Fitting a minibinder to the dehydrogenase FGM9

A surface that mixes oily side chains with charged ones asks two things of a binder. It must cover the oily parts, and it must give any charge it buries a partner to replace the lost water. This site on FGM9, a short chain dehydrogenase from Nectriaceae, poses both problems, with phenylalanines, leucines and isoleucines alongside a cluster of aspartates. All structures here, and the effects of every substitution, are computed rather than measured.

The target sequence: MSGISFKSFVQSQYTPIPLPNHDFTGQTILITGASRGLGLEAASHFYRLNASKIILAVRDARKGPECIAFVRQYNPSSNTTVECWELDLTNVETIRQFVAKAKNLARLDAVILNAGMATMSFQAIDGMEKTLATNVTGTFLLAIGLLPALRLSGLRNNIRPRMVLVSSQGHEAAAFAERDADDIFAALNDADKTDMTDRYDTSKLIQLLAFYALKDTVDKSWPDSITFTAVDPGLCDTDLTRDIPLLIRIIHRIMKMLLARTAEVGGRCLVLGAADDEHSHGAYFKDGVIGSPPVAVTDPEGVELKNRVFSQLKSLLYSVDPQIMDACPVMESDEEAIRLN

The starting binder, 94 residues long: GGELVVTTTEGEVLEIDFDPGNPEDLVRALVRVFEFLMERSDRIPAIDAERAVQLTYTILVKAYYRATHSPRRLREQKSHYVLRFPNFVIRIVA

Here is the predicted structure of the unmutated complex.
């Protein structure tokens, strides 16, 4: 067995992700999951690149001062405003308050949907399994709730705001056994039948499907208004997978040693995905490089699944918070027409 | 048990039986997939091999958790994964 190609393989992993040099002067950037890891590192890059305001959405507001200090260390003399806003994606009231607060922003140029979680344990919060509540329903309730602020910012400032989804290779490994269920979310919430070992990967696939469907929905009503970009930062050295048994941790450590990027390099990927404008609309960034939309959303079966997942997600979100959904006029749907008739 | 099959567009096949609950089997399977792909590095781009190894790892870890931590009803059900690349396909049943 020759190891000739191993050297080439290792060298490809050291090809650097470029340090972003785009100018964010004047811009207001909002990042979820910003208390550590990729989100916090991305915030530090936006700070270095002269963003005027950075909003760190964090689950525990008590960590705010620490996160702000970390971001500001890159350039202590900067005039950039760094704020920490409380956001718990499993708690709809914090989402409502966050959306209401965002309406008061003078401008909003980019929203980076980075928050996520993984667990092997089934735990329901207000009738929704915790991973789904965080990665899917909470994330998209927030995303939809922020669309009016993004649209207004675009119109007032003659800019094209960006919405960025932080994706994962995990969407490719999802079995998503519930895909053919009549009610997909009911099936995912069935503790006796659902496979929690597949839950994170399924949630990332659902995110991707829903994100591209949301893009299509916005494009119909507000053409050329908001740039939607998905970013896969690759394997990064983050805390997301803490509950791994010891022997598997050895395998995981080996994989991280060979393949992983630091949170700082992963953060560059988020910034690069947020830096482009209309030319990146609908793009899937892999390792900081712009690419075509993933197969999961372009195959005929994938398009059908995307539409079915988003239709059911919209119905669910209307039941969770009709006020947020009604405030975003692009969300008028067959469900809205049925409800009014 | 688990089964893992790699098939190239030129008809080359790697077949691996593994016990999803045995970490040594998972390591062996992952190494064999890596070696099989790297032996064909003249036809298989390094980035595709990297992605294939990472996705296989993810699936094998999930199979381990199902075999060791899931209720018996779920352990009796097998999941099917198909990882498609331009020059090869990996099929995993576990």

The binder meets the target mainly through its first two helices. Each variant is made from the running best, initially this starting design, and compared with it.

The variant with alanine in place of Phe34 and tyrosine in place of Gln54 is predicted to be a better binder than the running best. In the first helix, alanine gives up the ring's contact with target Phe6. In the second, a glutamine that only grazed the target becomes a tyrosine that rests against target Leu235 and hydrogen bonds to the backbone of Cys236. The new contacts may outweigh the loss, but the effects are not separated here. Both substitutions carry forward.

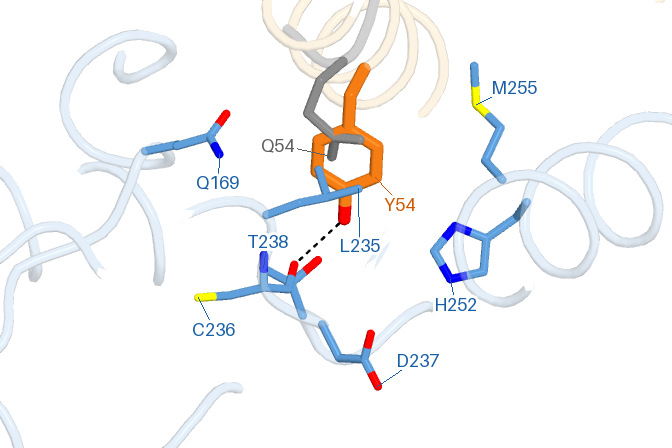
Tyrosine in place of Gln54 near target Leu235 and Cys236, with the old side chain gray, the new one orange and target residues blue. Dashes in these pictures mark polar contacts in a single prediction; the discussion ignores those that don't recur across predictions.

Glycine in place of Glu50 is predicted to help binding. The glutamate, in the second helix, lies against target Gln13 and Leu259. Glycine hardly reaches Leu259, while binder Ser41 gains a contact with target Phe9. Removing a charge from beside an oily leucine plausibly saves the cost of stripping away its water. Gly50 joins the running best.

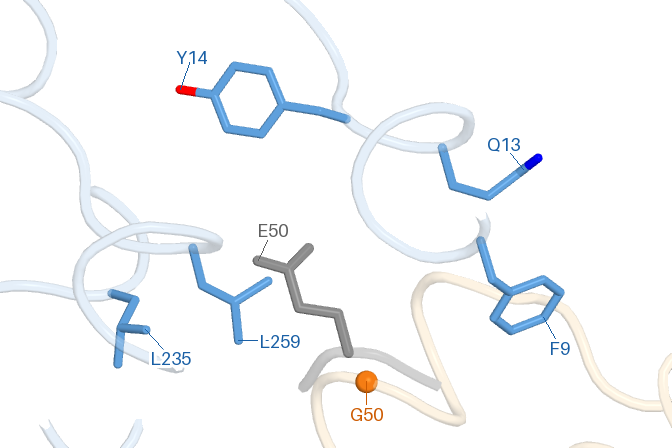
Glycine in place of Glu50, with target Phe9, Gln13 and Leu259.

With isoleucine in place of Ala49, the binder is expected to bind as before. This second-helix alanine just brushes target Phe9, and the larger isoleucine finds no lasting partner. Binder Ser41 and Ala46 also lose touch with that phenylalanine. Ala49 stays.

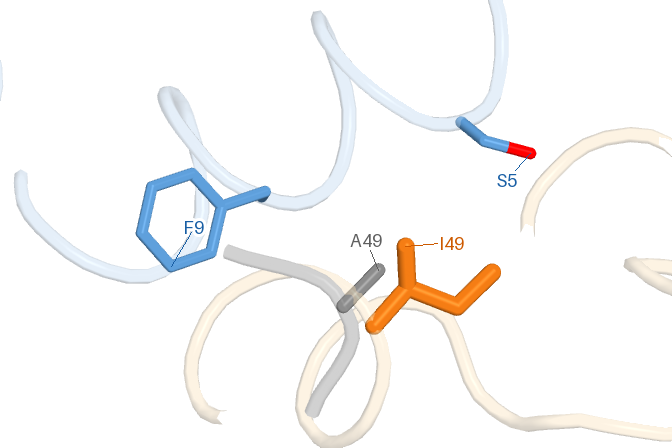
Isoleucine in place of Ala49, with target Ser5 and Phe9.

Lysine in place of Glu35 is computed to be a probable wash. The first-helix glutamate skims target Met1 and the lysine holds no steady contact, so the reversed charge seems to have little to act on. Binder Ser41 and Ala46 again leave target Phe9, and the running best is unchanged.

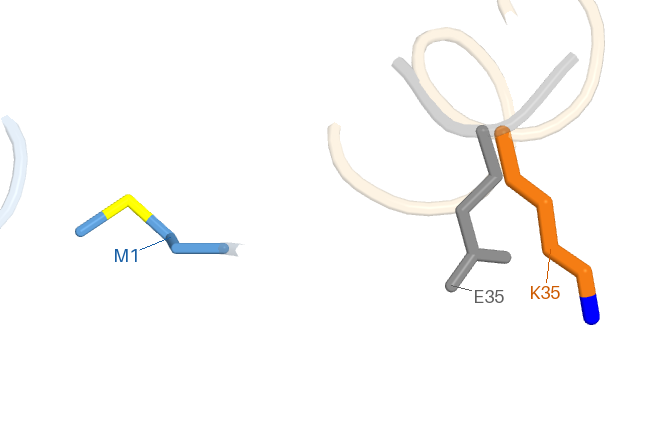
Lysine in place of Glu35, with target Met1.

Against the running best, phenylalanine in place of Met38 keeps predicted affinity at baseline. The methionine reaches from the first helix to target Met1, Phe6 and Phe9. Phenylalanine keeps Phe9 and adds contact and a backbone hydrogen bond with target Ser5. Binder Ala46 shifts from target Phe9 to Ser8, and binder Ser41 loses Phe9 too. It looks like an even trade, and Met38 stays.

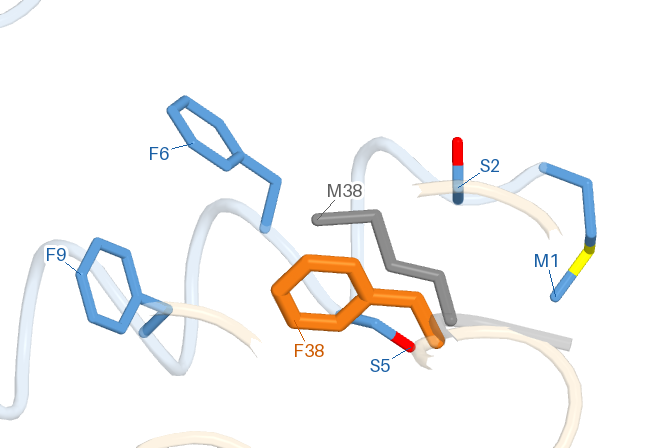
Phenylalanine in place of Met38, with target Met1, Ser5, Phe6 and Phe9.

The variant with serine in place of Tyr57 and glutamine in place of Tyr64 is modelled as a worse binder than the running best. Both rings project from the second helix. Tyr57 lies against target His252 and Met255 and hydrogen bonds to the histidine, while Tyr64 covers target Pro245. Their replacements scarcely reach these partners. Binder Tyr81 picks up target Ala174, but binder Ser41 and Ala46 lose target Phe9. Lost aromatic coverage is the likely cost, though neither ring can be singled out. Both tyrosines stay.

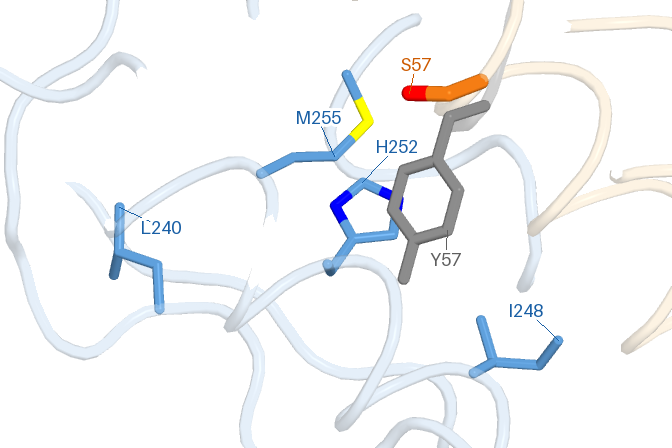
Serine in place of Tyr57, with target Ile248, His252 and Met255.

Aspartates in place of both Ser41 and Ala46 are predicted neither to help nor to hurt binding. Position 41, in a loop, and position 46, in the second helix, both let go of target Phe9, and Asp46 trades packing against target Gln13 for a backbone hydrogen bond. Farther off, binder Tyr65 gains a hydrogen bond to the backbone of target Arg242, binder Arg73 meets target Asp192, and binder Met38 loses target Phe6. Gains may offset losses, and neither aspartate is kept.

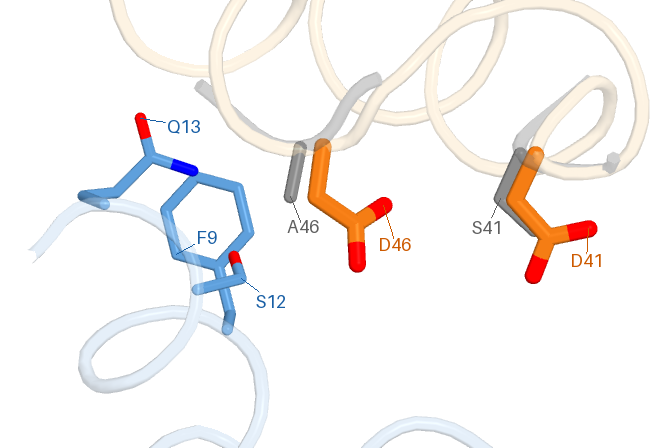
Aspartates in place of Ser41 and Ala46, with target Phe9, Ser12 and Gln13.

With lysine in place of Met38, the binder is expected to hold about as tightly as before. Methionine's contacts with target Met1, Phe6 and Phe9 give way to a faint touch on Ser5. Binder Val27 also loses target Ile251, and binder Ser41 and Ala46 lose target Phe9. The contacts do not explain why this costs so little. Met38 remains.

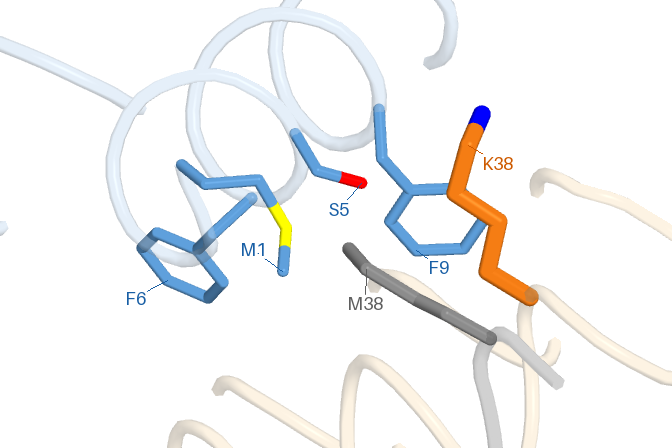
Lysine in place of Met38, with target Met1, Ser5, Phe6 and Phe9.

Leucine in place of Lys62, together with valine in place of Leu74, brings a large predicted impairment. From the second helix, Lys62 forms salt bridges with target Asp198 and Asp201, hydrogen bonds to the backbone of Ala173 and lies against Thr197. Binder Leu74, in the third helix, only grazes target residues 193 to 195. The variant cannot be placed reliably on the target, so its new contacts are unknown. Leucine cannot pair with acids, which makes the lost lysine the stronger suspect, although the valine may contribute. Both substitutions are dropped.

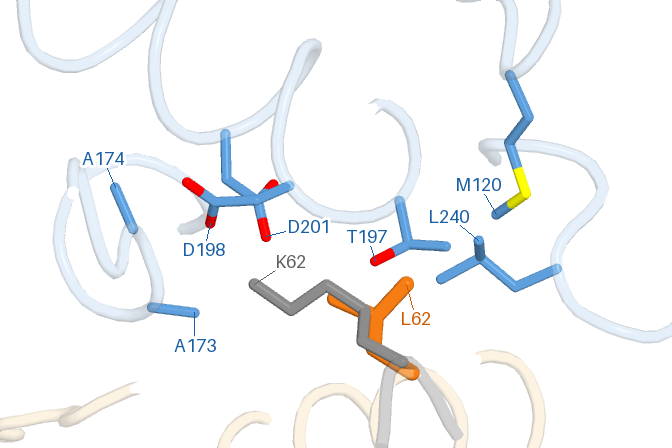
Leucine in place of Lys62, with target Ala173, Thr197, Asp198 and Asp201.

Arginine in place of His80 leaves computed affinity level with the running best. Either side chain, on the binder's third strand, makes only glancing contact with target Ala175, probably too little to matter. Binder Tyr65 gains contact with target Arg242, while binder Ser41 and Ala46 part from target Phe9. His80 stays.

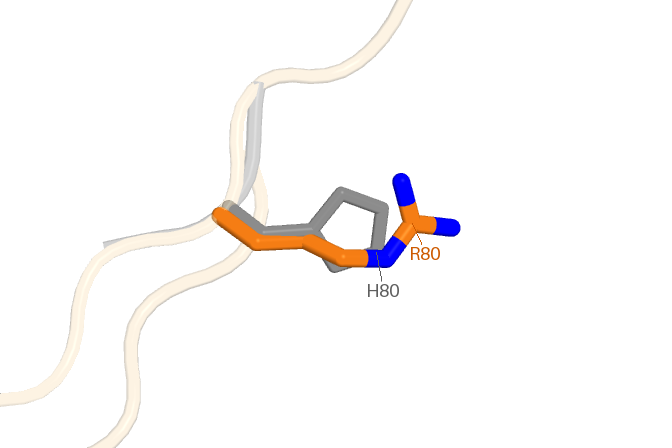
Arginine in place of His80, with no target residue close enough to be drawn.

The variant with phenylalanine in place of Ala34 is predicted to be a better binder than the running best. Alanine has no steady partner, whereas the restored ring settles against target Phe9. Binder Met38 loses target Phe6 and binder Ser41 loses target Phe9, but pairing two oily rings appears to be worth more. This also suggests that the earlier gain came from Tyr54, in spite of the alanine. Phe34 carries forward.

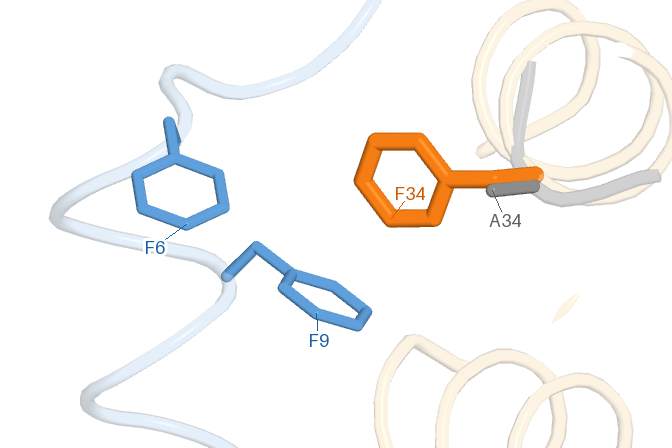
Phenylalanine in place of Ala34, with target Phe6 and Phe9.

Valine in place of Pro23 neither helps nor hurts modelled binding. The first-helix proline touches target Pro245 and Ile248, and valine touches Leu247 and Ile248. One small nonpolar side chain seems to serve as well as the other on this oily patch, and Pro23 stays.

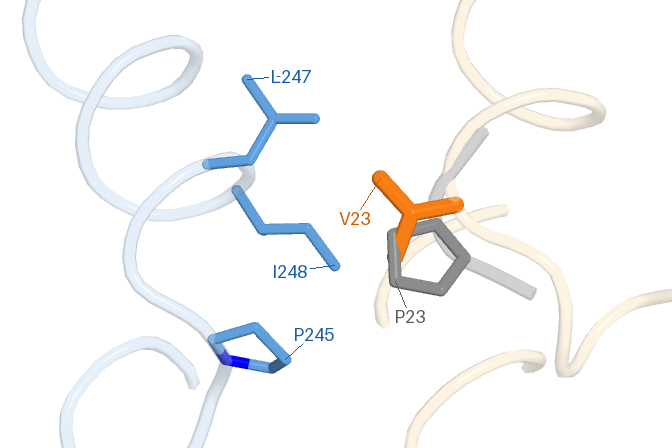
Valine in place of Pro23, with target Pro245, Leu247 and Ile248.

With tyrosine in place of Phe34, binding is expected to stay much the same. The ring keeps target Phe9 and adds Phe6, while binder Ala46 loses target Phe9. The aromatic ring appears to be the useful part, with the hydroxyl making little difference. Phe34 remains.

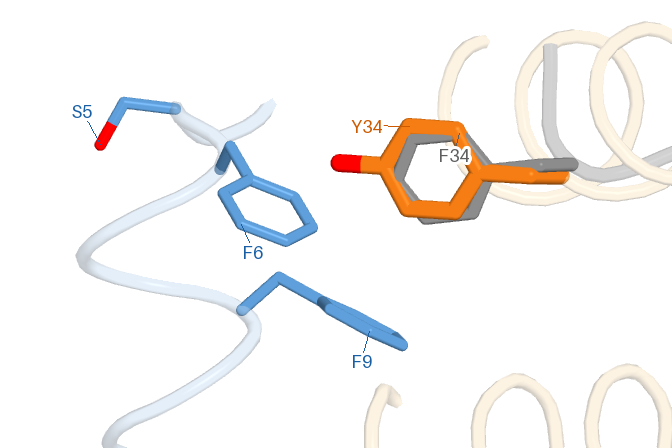
Tyrosine in place of Phe34, with target Ser5, Phe6 and Phe9.

Alanine in place of Tyr54, with isoleucine in place of Leu74, is a predicted wash. In the running best, Tyr54 lies against target Leu235, Met255 and Leu259, whereas alanine only brushes Met255. Position 74 exchanges target Thr194 for Lys193 and Asp195. Binder Met38 gains target Met1, and binder Ala46 loses target Phe9. Either the isoleucine compensates or the tyrosine matters less than it earlier seemed, and the contacts do not settle which. Neither substitution is kept.

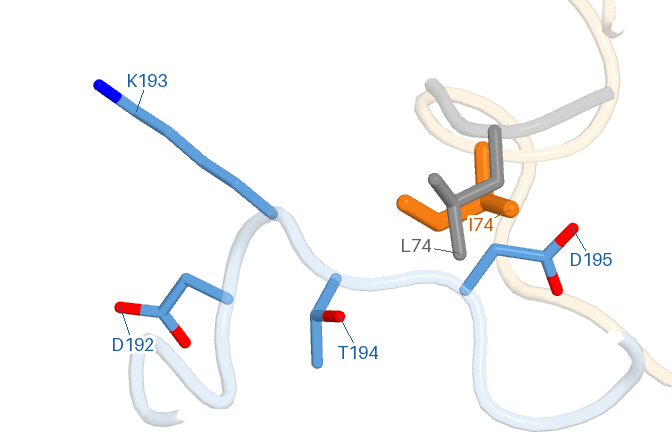
Isoleucine in place of Leu74, with target Lys193, Thr194 and Asp195.

Relative to the running best, glutamate in place of Phe34 and glutamine in place of Tyr65 lower predicted affinity. Glutamate gives up target Phe9 and hardly reaches Phe6. In the second helix, glutamine keeps tyrosine's contacts with target Met120 and Ile244 but loses Thr241 and the hydrogen bond to the backbone of Arg242. A charge is a poor match for phenylalanines, and alanine's showing already points to a preference for a ring at position 34, but either substitution could be responsible. Both are dropped.

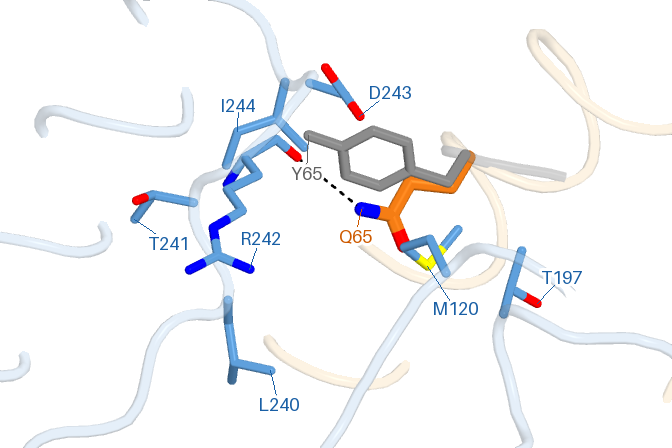
Glutamine in place of Tyr65, with target Met120, Thr241, Arg242 and Ile244.

The variant with phenylalanine in place of Tyr65 is modelled as neither a better nor a worse binder than the running best. The ring still meets target Met120 and Ile244, without the Thr241 contact or the hydrogen bond to Arg242. Those two interactions therefore look dispensable while a ring is present. Tyr65 stays.

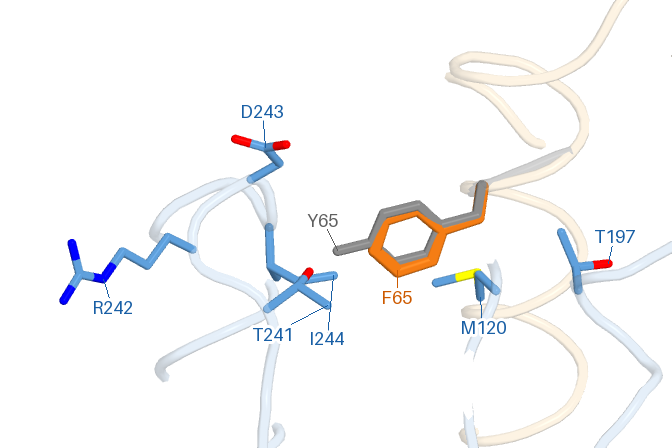
Phenylalanine in place of Tyr65, with target Met120, Thr241, Arg242 and Ile244.

The best design overall has glycine in place of Glu50 and tyrosine in place of Gln54, with the original Phe34 restored. It is predicted to bind far better than the start, and its interface is modelled with confidence.

Its sequence: GGELVVTTTEGEVLEIDFDPGNPEDLVRALVRVFEFLMERSDRIPAIDAGRAVYLTYTILVKAYYRATHSPRRLREQKSHYVLRFPNFVIRIVA

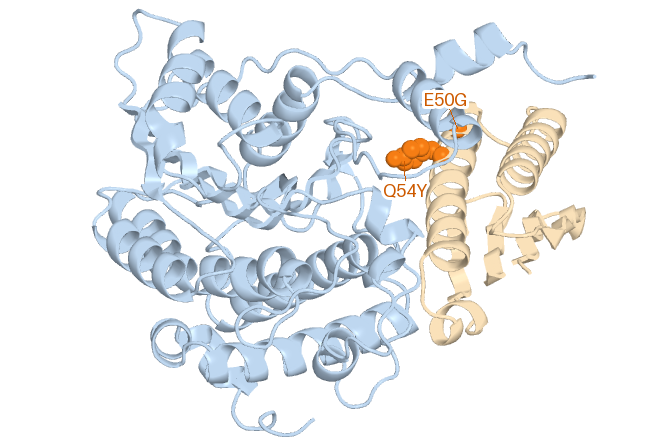
The final complex, with the target pale blue, the binder pale orange and the side chains that differ from the start as orange spheres.

For this target, the predictions favor a binder that covers oily patches with rings and meets the aspartate cluster with a positive charge. The clearest preferences are an aromatic ring at binder position 34, against target Phe9, and glycine over glutamate at position 50, beside target Leu259. Paired substitutions give less direct support to lysine at 62, facing target Asp198 and Asp201, and to the tyrosines at 57 and 64, facing target His252 and Pro245. Tyrosine at 54 is a reasonable choice on mixed evidence, and position 65 accepts either tyrosine or phenylalanine.

Binder positions 23, 35, 38, 41, 46, 49 and 80 tolerate the substitutions tried without gaining from them. The predictions lean against removing the ring at 34, placing glutamate at 50, trading the rings at both 57 and 64 for smaller polar side chains and, most strongly, combining leucine at 62 with valine at 74, which takes away the charged partner of two target aspartates.